Side-chain replacements in a nanobody against a death-on-curing family toxin

The target is a type II toxin-antitoxin system death-on-curing family toxin from Coriobacteriia.

Target sequence: MIRPIEPLDKETILEIHRRKIAHFGGLDGVRDEGLLEAALAQPWQGFGGTELYPSIEEKAARLGYEVISQHPFADGNKRTGAAVIGVLLRAHGYRFKPRTEEFYDMVYGIADGSKSYDDLVSFVRANALR

Starting nanobody, numbered sequentially rather than by an antibody scheme: QVQLQESGGGLVQPGGSLRLSCAASGRTSSIIAMSWFRQAPGKEREFVAVAIGSGGSTFYADSVQGRFTVSRDDAKNTVYLQMNSLKPEDTAVYYCAIVGDKGPLRLETYWGQGTQVTVSS

The two are predicted to dock like this:
Amino acid sequence: MIRPIEPLDKETILEIHRRKIAHFGGLDGVRDEGLLEAALAQPWQGFGGTELYPSIEEKAARLGYEVISQHPFADGNKRTGAAVIGVLLRAHGYRFKPRTEEFYDMVYGIADGSKSYDDLVSFVRANALR
Amino acid sequence: QVQLQESGGGLVQPGGSLRLSCAASGRTSSIIAMSWFRQAPGKEREFVAVAIGSGGSTFYADSVQGRFTVSRDDAKNTVYLQMNSLKPEDTAVYYCAIVGDKGPLRLETYWGQGTQVTVSS
């Protein structure tokens, strides 16, 4: 039986983004409100009553992937996408502590198109421990 | 470096209430999330609750949903856990944990030393 998984709300991702900008620099703000809202909704998309991303690992990967690849923010999309993966997993009781170099390579690969969503979900599954 | 100090644990009867506090000090501007975990004797440490950001998003383990409330005072970098309707099964060491920035793409979790909660008649 799968425990219900709650979406990360918009105000929370905006706060995460502001913190990343404040600490590490860049332009504050949302570049595309529609892309941000789509990214937040996509992990909960379904077809014919079946969720496309039923596990927390898949939801975290989908959310992170959309933020990194679709660039809903003016700056800090990589930082924010990486952070929401970790935060969403921890919010559901998982420990997520990948090797730093590997996580950097994954995030930059998503940003430049060399890594796919499937690459990211496999990476999350390998690094999300209970 | 961030330092955590839990307080508020103790002995309480079934059905009673306790409020735990965890104050963070040091480089607190990097804190993204503040959470509670617990570990009962002979069991693995388990997630209890988390407040993310200014406390706008909260998440709870199924076993405490509706009985426990997590809240956060950003000005004091303090997370609280209000525990109501306590049961013997809630007996555990409760740990405060925070998620902070360690770099642009890196998060780190810092742990407190824990506070004992005992629910017994």

All complexes described here were modeled, and all binding outcomes are predictions from those models, not measurements.

1. The first mutant was G53N+L105G. In the binder's CDR2, G53 grazed target E15 and R19, while L105 in CDR3 lay against target K78, R79, Y104, V107 and Y108. Predicted binding was much weaker than for the starting design, which remained the incumbent. Both new residues made only faint contact, the binder shifted, and CDR1 lost its backbone hydrogen bonds to target R19 and H23. Removing the leucine's packing may have unseated it, though N53 could also have contributed.

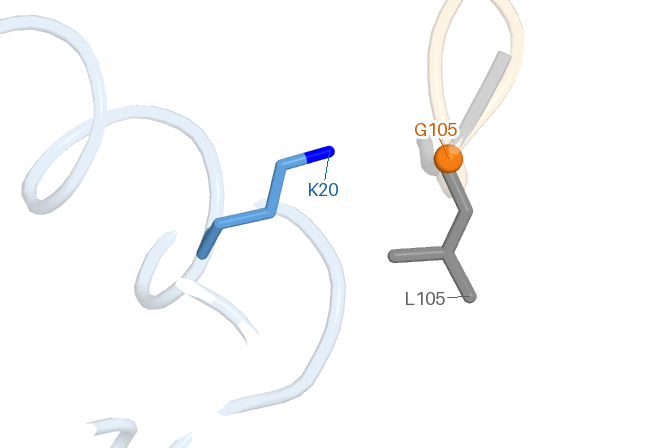
L105G near target K20, with the old binder laid onto the new pose; in close-ups the old side chain is gray, the new one orange and target residues blue. The close-ups each come from a single predicted structure, whose polar contacts are dashed; the text follows the consensus of the predictions, so the two can differ.

2. S57R+F59L changed two CDR2 residues. S57 had hydrogen-bonded to target D9 and T12, and F59 had covered target E6, L8, A91 and H92. This mutant was predicted to bind far worse and was set aside. R57 formed a salt bridge with target E6 but gave up the serine's bonds, and L59 reached only E6 and A91. The new charge pair apparently could not repay those losses.

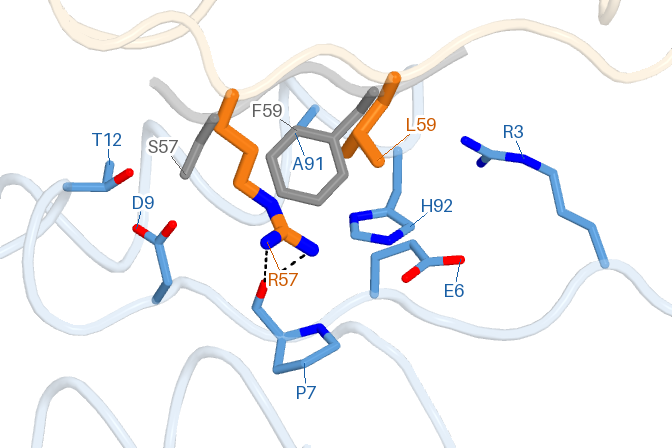
S57R and F59L among target residues including E6, P7, D9, T12, A91 and H92.

3. L105F put an aromatic ring in place of the leucine resting on target K78, R79, Y104, V107 and Y108. Predicted binding was about the same, so the incumbent stayed. The ring picked up target A82 and F103 but let go of Y108, and the binder's D62 stopped packing against target R3. The site seemed to have room for a ring, with gains and losses roughly cancelling.

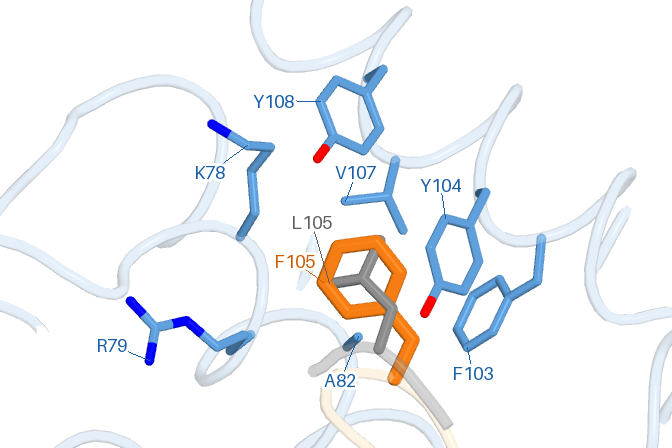
L105F beside target K78, R79, A82, F103, Y104, V107 and Y108.

4. V99T+L105N replaced that same leucine along with V99, a CDR3 residue leaning on target R90. The mutant was predicted to bind more tightly and became the incumbent. T99, similar in shape to valine but bearing a hydroxyl, hydrogen-bonded to R90, whereas N105 only brushed the leucine's former site. The new bond is a plausible source of the gain, but neither replacement was tested alone.

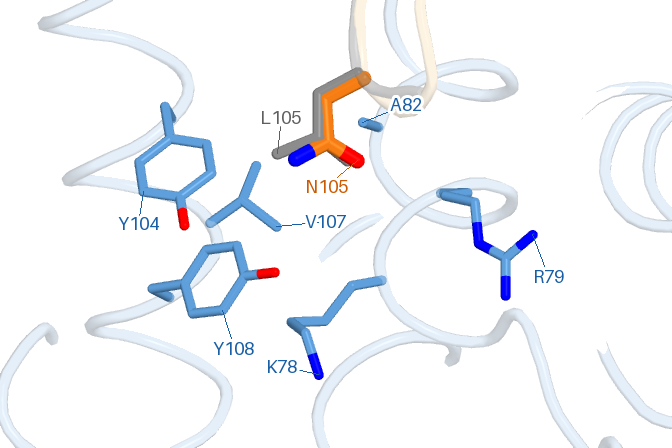
L105N with target K78, R79, A82, Y104, V107 and Y108.

5. In G55R+N105F, the replaced residues were G55 of CDR2, which skimmed target E15, and the loosely seated N105. Predicted binding was weaker, and the incumbent was kept. F105 settled against target K78, R79, A82, Y104, V107 and Y108, but R55 found no stable partner. Since phenylalanine had been tolerated in mutant 3, suspicion fell on exchanging a flexible glycine for an unpaired arginine, although the backgrounds differed.

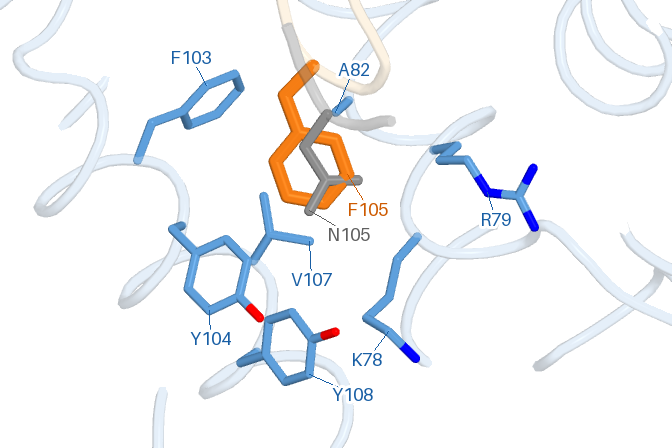
N105F with target K78, R79, A82, F103, Y104, V107 and Y108.

6. R106D reversed the charge of a CDR3 residue that lightly touched target K20 and T100. The mutant was predicted to bind worse and was not kept. D106 both hydrogen-bonded to target T100 and packed against it, so the contacts did not explain the decline.

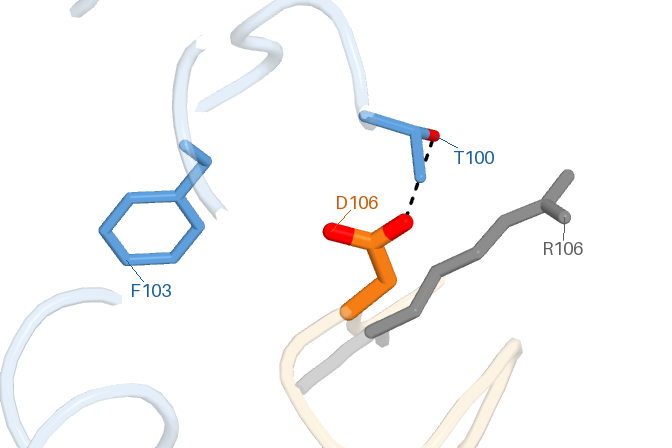
R106D next to target T100 and F103.

7. S29Q+S30T+F59V altered CDR1 and CDR2. The backbone of S29 had bonded to target R19, S30 had grazed R19 and H23, and F59 had rested on target L8 and A91. Weaker predicted binding left the incumbent in place. Q29 preserved the backbone bond and T30 stayed peripheral, but V59 merely brushed target P7 and H92. As in mutant 2, a smaller side chain covered less of the ring's patch, the likeliest cost here.

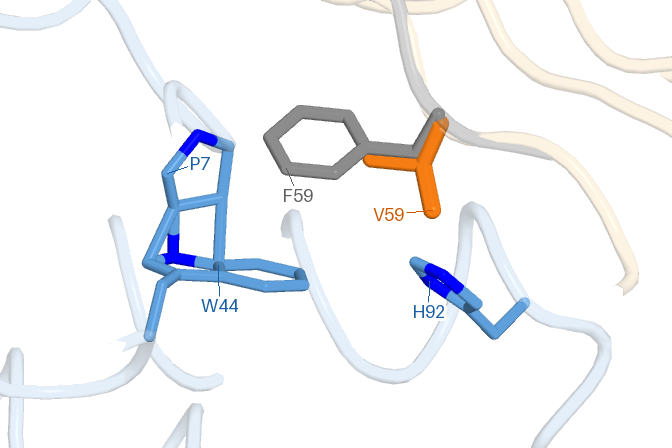
F59V with target P7, W44 and H92, the old binder laid onto the new pose.

8. Next came S35D+D101N. S35 in CDR1 had hydrogen-bonded to target R90. D101 in CDR3 had formed a salt bridge with target K20, hydrogen-bonded to H23 and packed against K20 and F24. The mutant was predicted to bind much more weakly and was dropped. No reliable complex emerged, so new contacts could not be read. Neutralizing D101 may have removed an anchor, but the added charge at 35 could also have mattered.

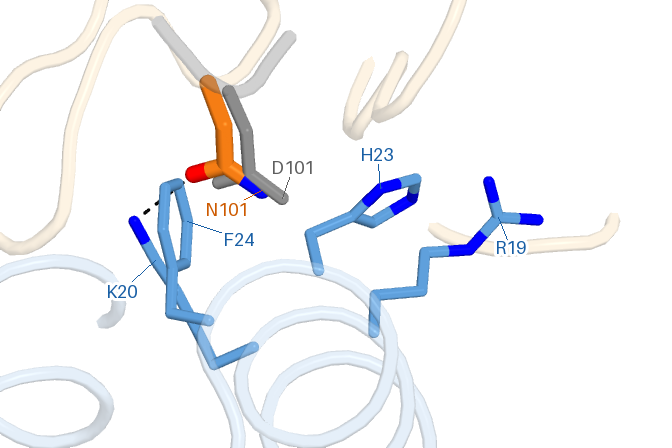
D101N with target R19, K20, H23 and F24.

9. I32W+D101G enlarged a CDR1 residue lying at the edge of target I16, R19 and V87, and removed the aspartate paired with target K20. Predicted binding was far weaker, and the incumbent stood. The model again could not place the binder with confidence. Crowding by tryptophan and loss of the salt bridge were both possible causes.

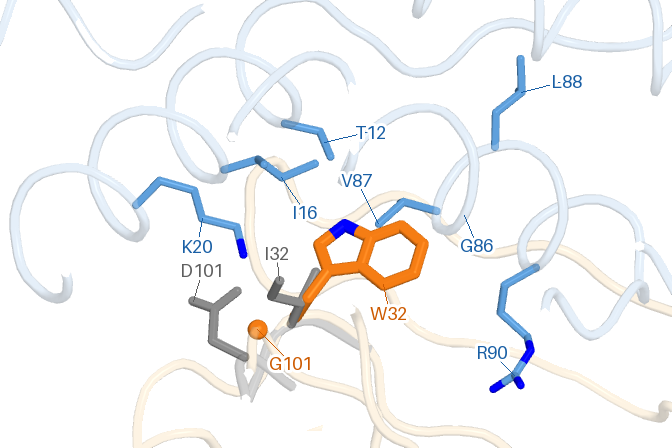
I32W and D101G near target residues including I16, K20, V87 and R90, the mutant laid onto the earlier design's pose.

10. S57H+K102N+R106Q replaced the serine bonded to target D9 and T12, a CDR3 lysine with no lasting contact, and the arginine grazing target K20 and T100. This combination was predicted to bind much worse and was discarded. H57 kept the hydrogen bonds and also pressed on D9, N102 remained free, and Q106 packed against target T100. These contacts offered no clear reason for the drop.

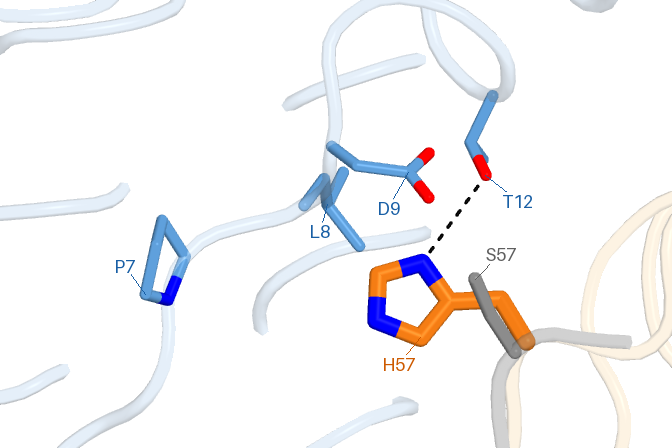
S57H with target P7, L8, D9 and T12.

11. S57H was then made alone, changing only the serine that bonded to target D9 and T12. Predicted binding was far weaker, so the incumbent was retained. The binder's placement was too uncertain to assign contacts, but this replacement was evidently enough to cause a large predicted loss. Together with the arginine in mutant 2, it suggested that position 57 has little room for bulk.

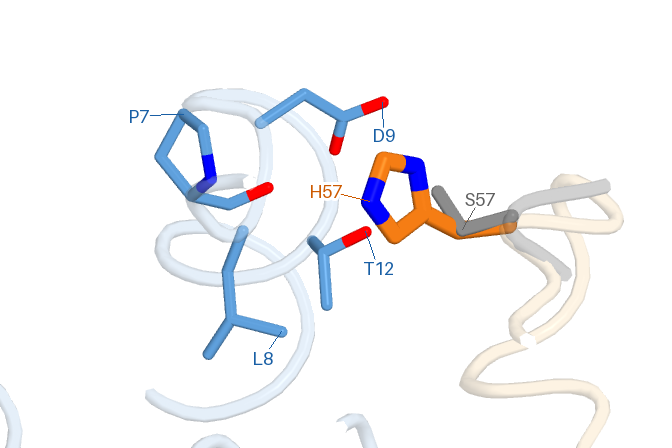
S57H by target P7, L8, D9 and T12, the mutant laid onto the earlier design's pose.

12. T109D placed an acid in CDR3 where threonine had made only slight contact with target R90. The mutant was predicted to bind better and took over as the incumbent, now carrying V99T+L105N+T109D. D109 formed a salt bridge with R90, and the binder's F59 gained packing against target E6. Turning a marginal contact into a complementary charge pair probably accounted for the gain.

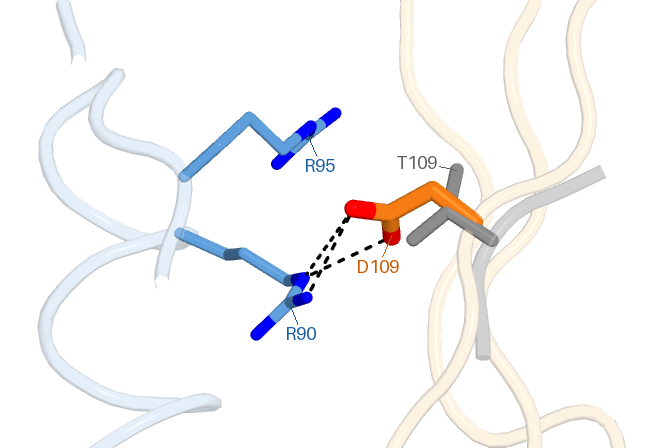
T109D with target R90 and R95.

13. S35V+G53L+N105L introduced hydrophobic side chains in each CDR. In this incumbent, S35 had no persistent partner, G53 skimmed target E15, and N105 rested on target A82. The mutant was predicted to bind more weakly and was not adopted. V35 stayed out of contact, and L105 restored broad packing. L53 pressed against target T12, E15 and R19, while the neighboring binder S54 lost its hydrogen bonds to E15. A side chain at 53, also present in mutant 1, may have disturbed this loop.

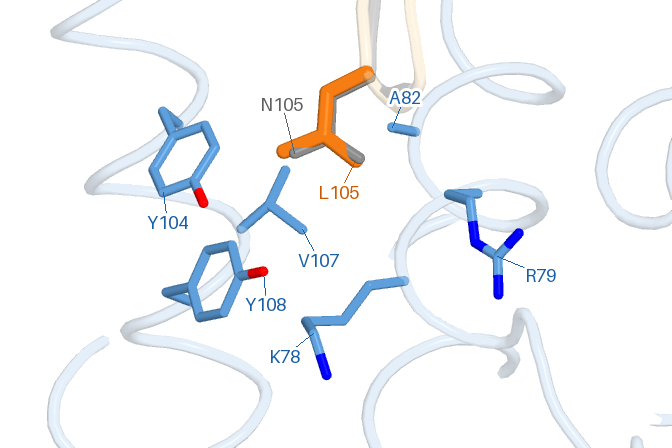
N105L with target K78, R79, A82, Y104, V107 and Y108.

14. D101S changed only the aspartate that engaged target K20, H23 and F24. Predicted binding was much weaker, and the incumbent held. Serine still hydrogen-bonded to K20 and touched F24, but the salt bridge and the bond to H23 were gone. A neutral hydrogen bond appeared to be a poor substitute for the carboxylate, consistent with mutants 8 and 9.

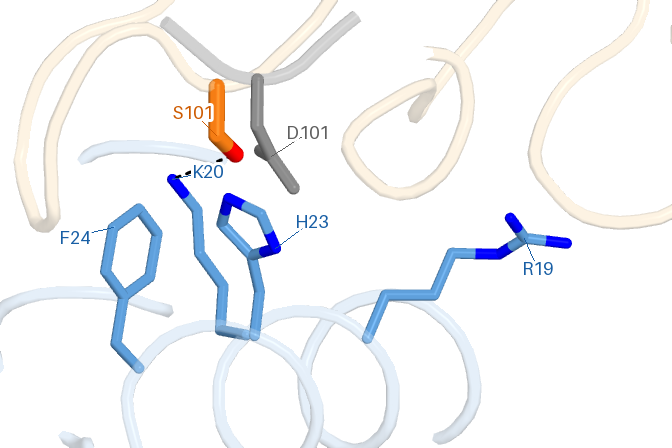
D101S with target R19, K20, H23 and F24.

15. D101N+N105T+D109E replaced the binder residues paired with target K20, resting on target A82 and bridging to target R90, respectively. The mutant was predicted to bind far worse and was rejected. E109 extended its salt bridges to target R95 and K97 as well as R90, while T105 made only light contact. N101 hydrogen-bonded to K20 but lost the charge pair and the bond to H23. Given mutant 14, that loss probably outweighed anything E109 offered.

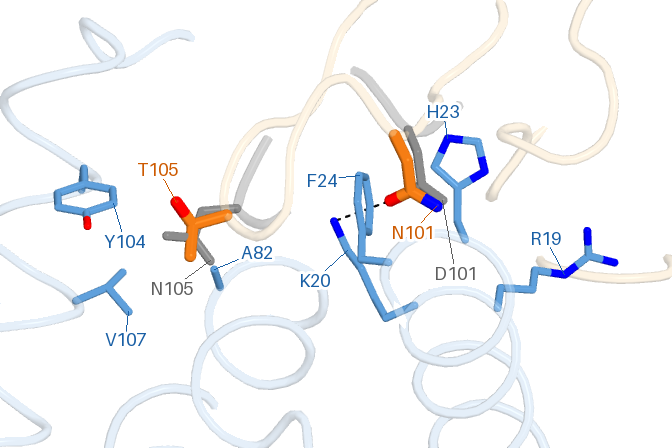
D101N and N105T with target R19, K20, H23, F24, A82, Y104 and V107.

16. N105F+R106D+L107F rewrote a stretch of CDR3. N105 had packed against target A82, R106 had hydrogen-bonded to target T100, and L107 had lain on target G86 and R90. Predicted binding was stronger, making this mutant the incumbent. F105 spread across target K78, R79, A82, F103, Y104, V107 and Y108. D106 kept the T100 bond and touched target F103, while the binder's F107 met target K20, A83 and V87. Binder E108 also regained a salt bridge with target K97. The rings may have filled the helical surface together, but no replacement could take sole credit: in earlier backgrounds, F105 alone had been neutral and D106 alone unfavorable.

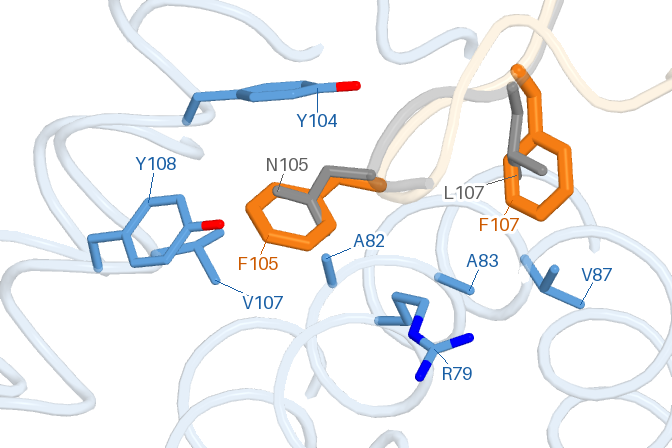
N105F and L107F with target R79, A82, A83, V87, Y104, V107 and Y108.

The best design overall was mutant 16, which differed from the start by V99T+L105F+R106D+L107F+T109D. It was predicted to bind far more tightly than the starting nanobody, with a confidently modeled interface.

Final sequence: QVQLQESGGGLVQPGGSLRLSCAASGRTSSIIAMSWFRQAPGKEREFVAVAIGSGGSTFYADSVQGRFTVSRDDAKNTVYLQMNSLKPEDTAVYYCAITGDKGPFDFEDYWGQGTQVTVSS

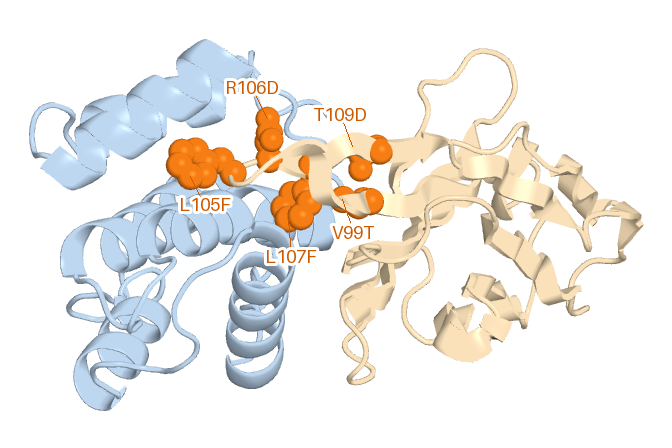
The whole final complex, with the target pale blue, the binder pale orange and side chains that differ from the start as orange spheres.

Against this target, the predictions favored acids facing its basic residues. The clearest cases were binder D101 against target K20 and H23, and binder D109 against target R90, which T99 also contacted. Aromatic rings at binder 105 and 107, accompanied by D106, suited the surface around target A82, A83, V87 and Y104, although position 105 also accommodated leucine and asparagine. In CDR2, the predictions favored keeping a small serine at 57 and, less certainly, F59 over target L8 and A91, glycines at 53 and 55, and the bonds from S54 to target E15. They argued most strongly against neutralizing position 101 or enlarging position 57, and showed that extra contacts alone did not ensure stronger predicted binding.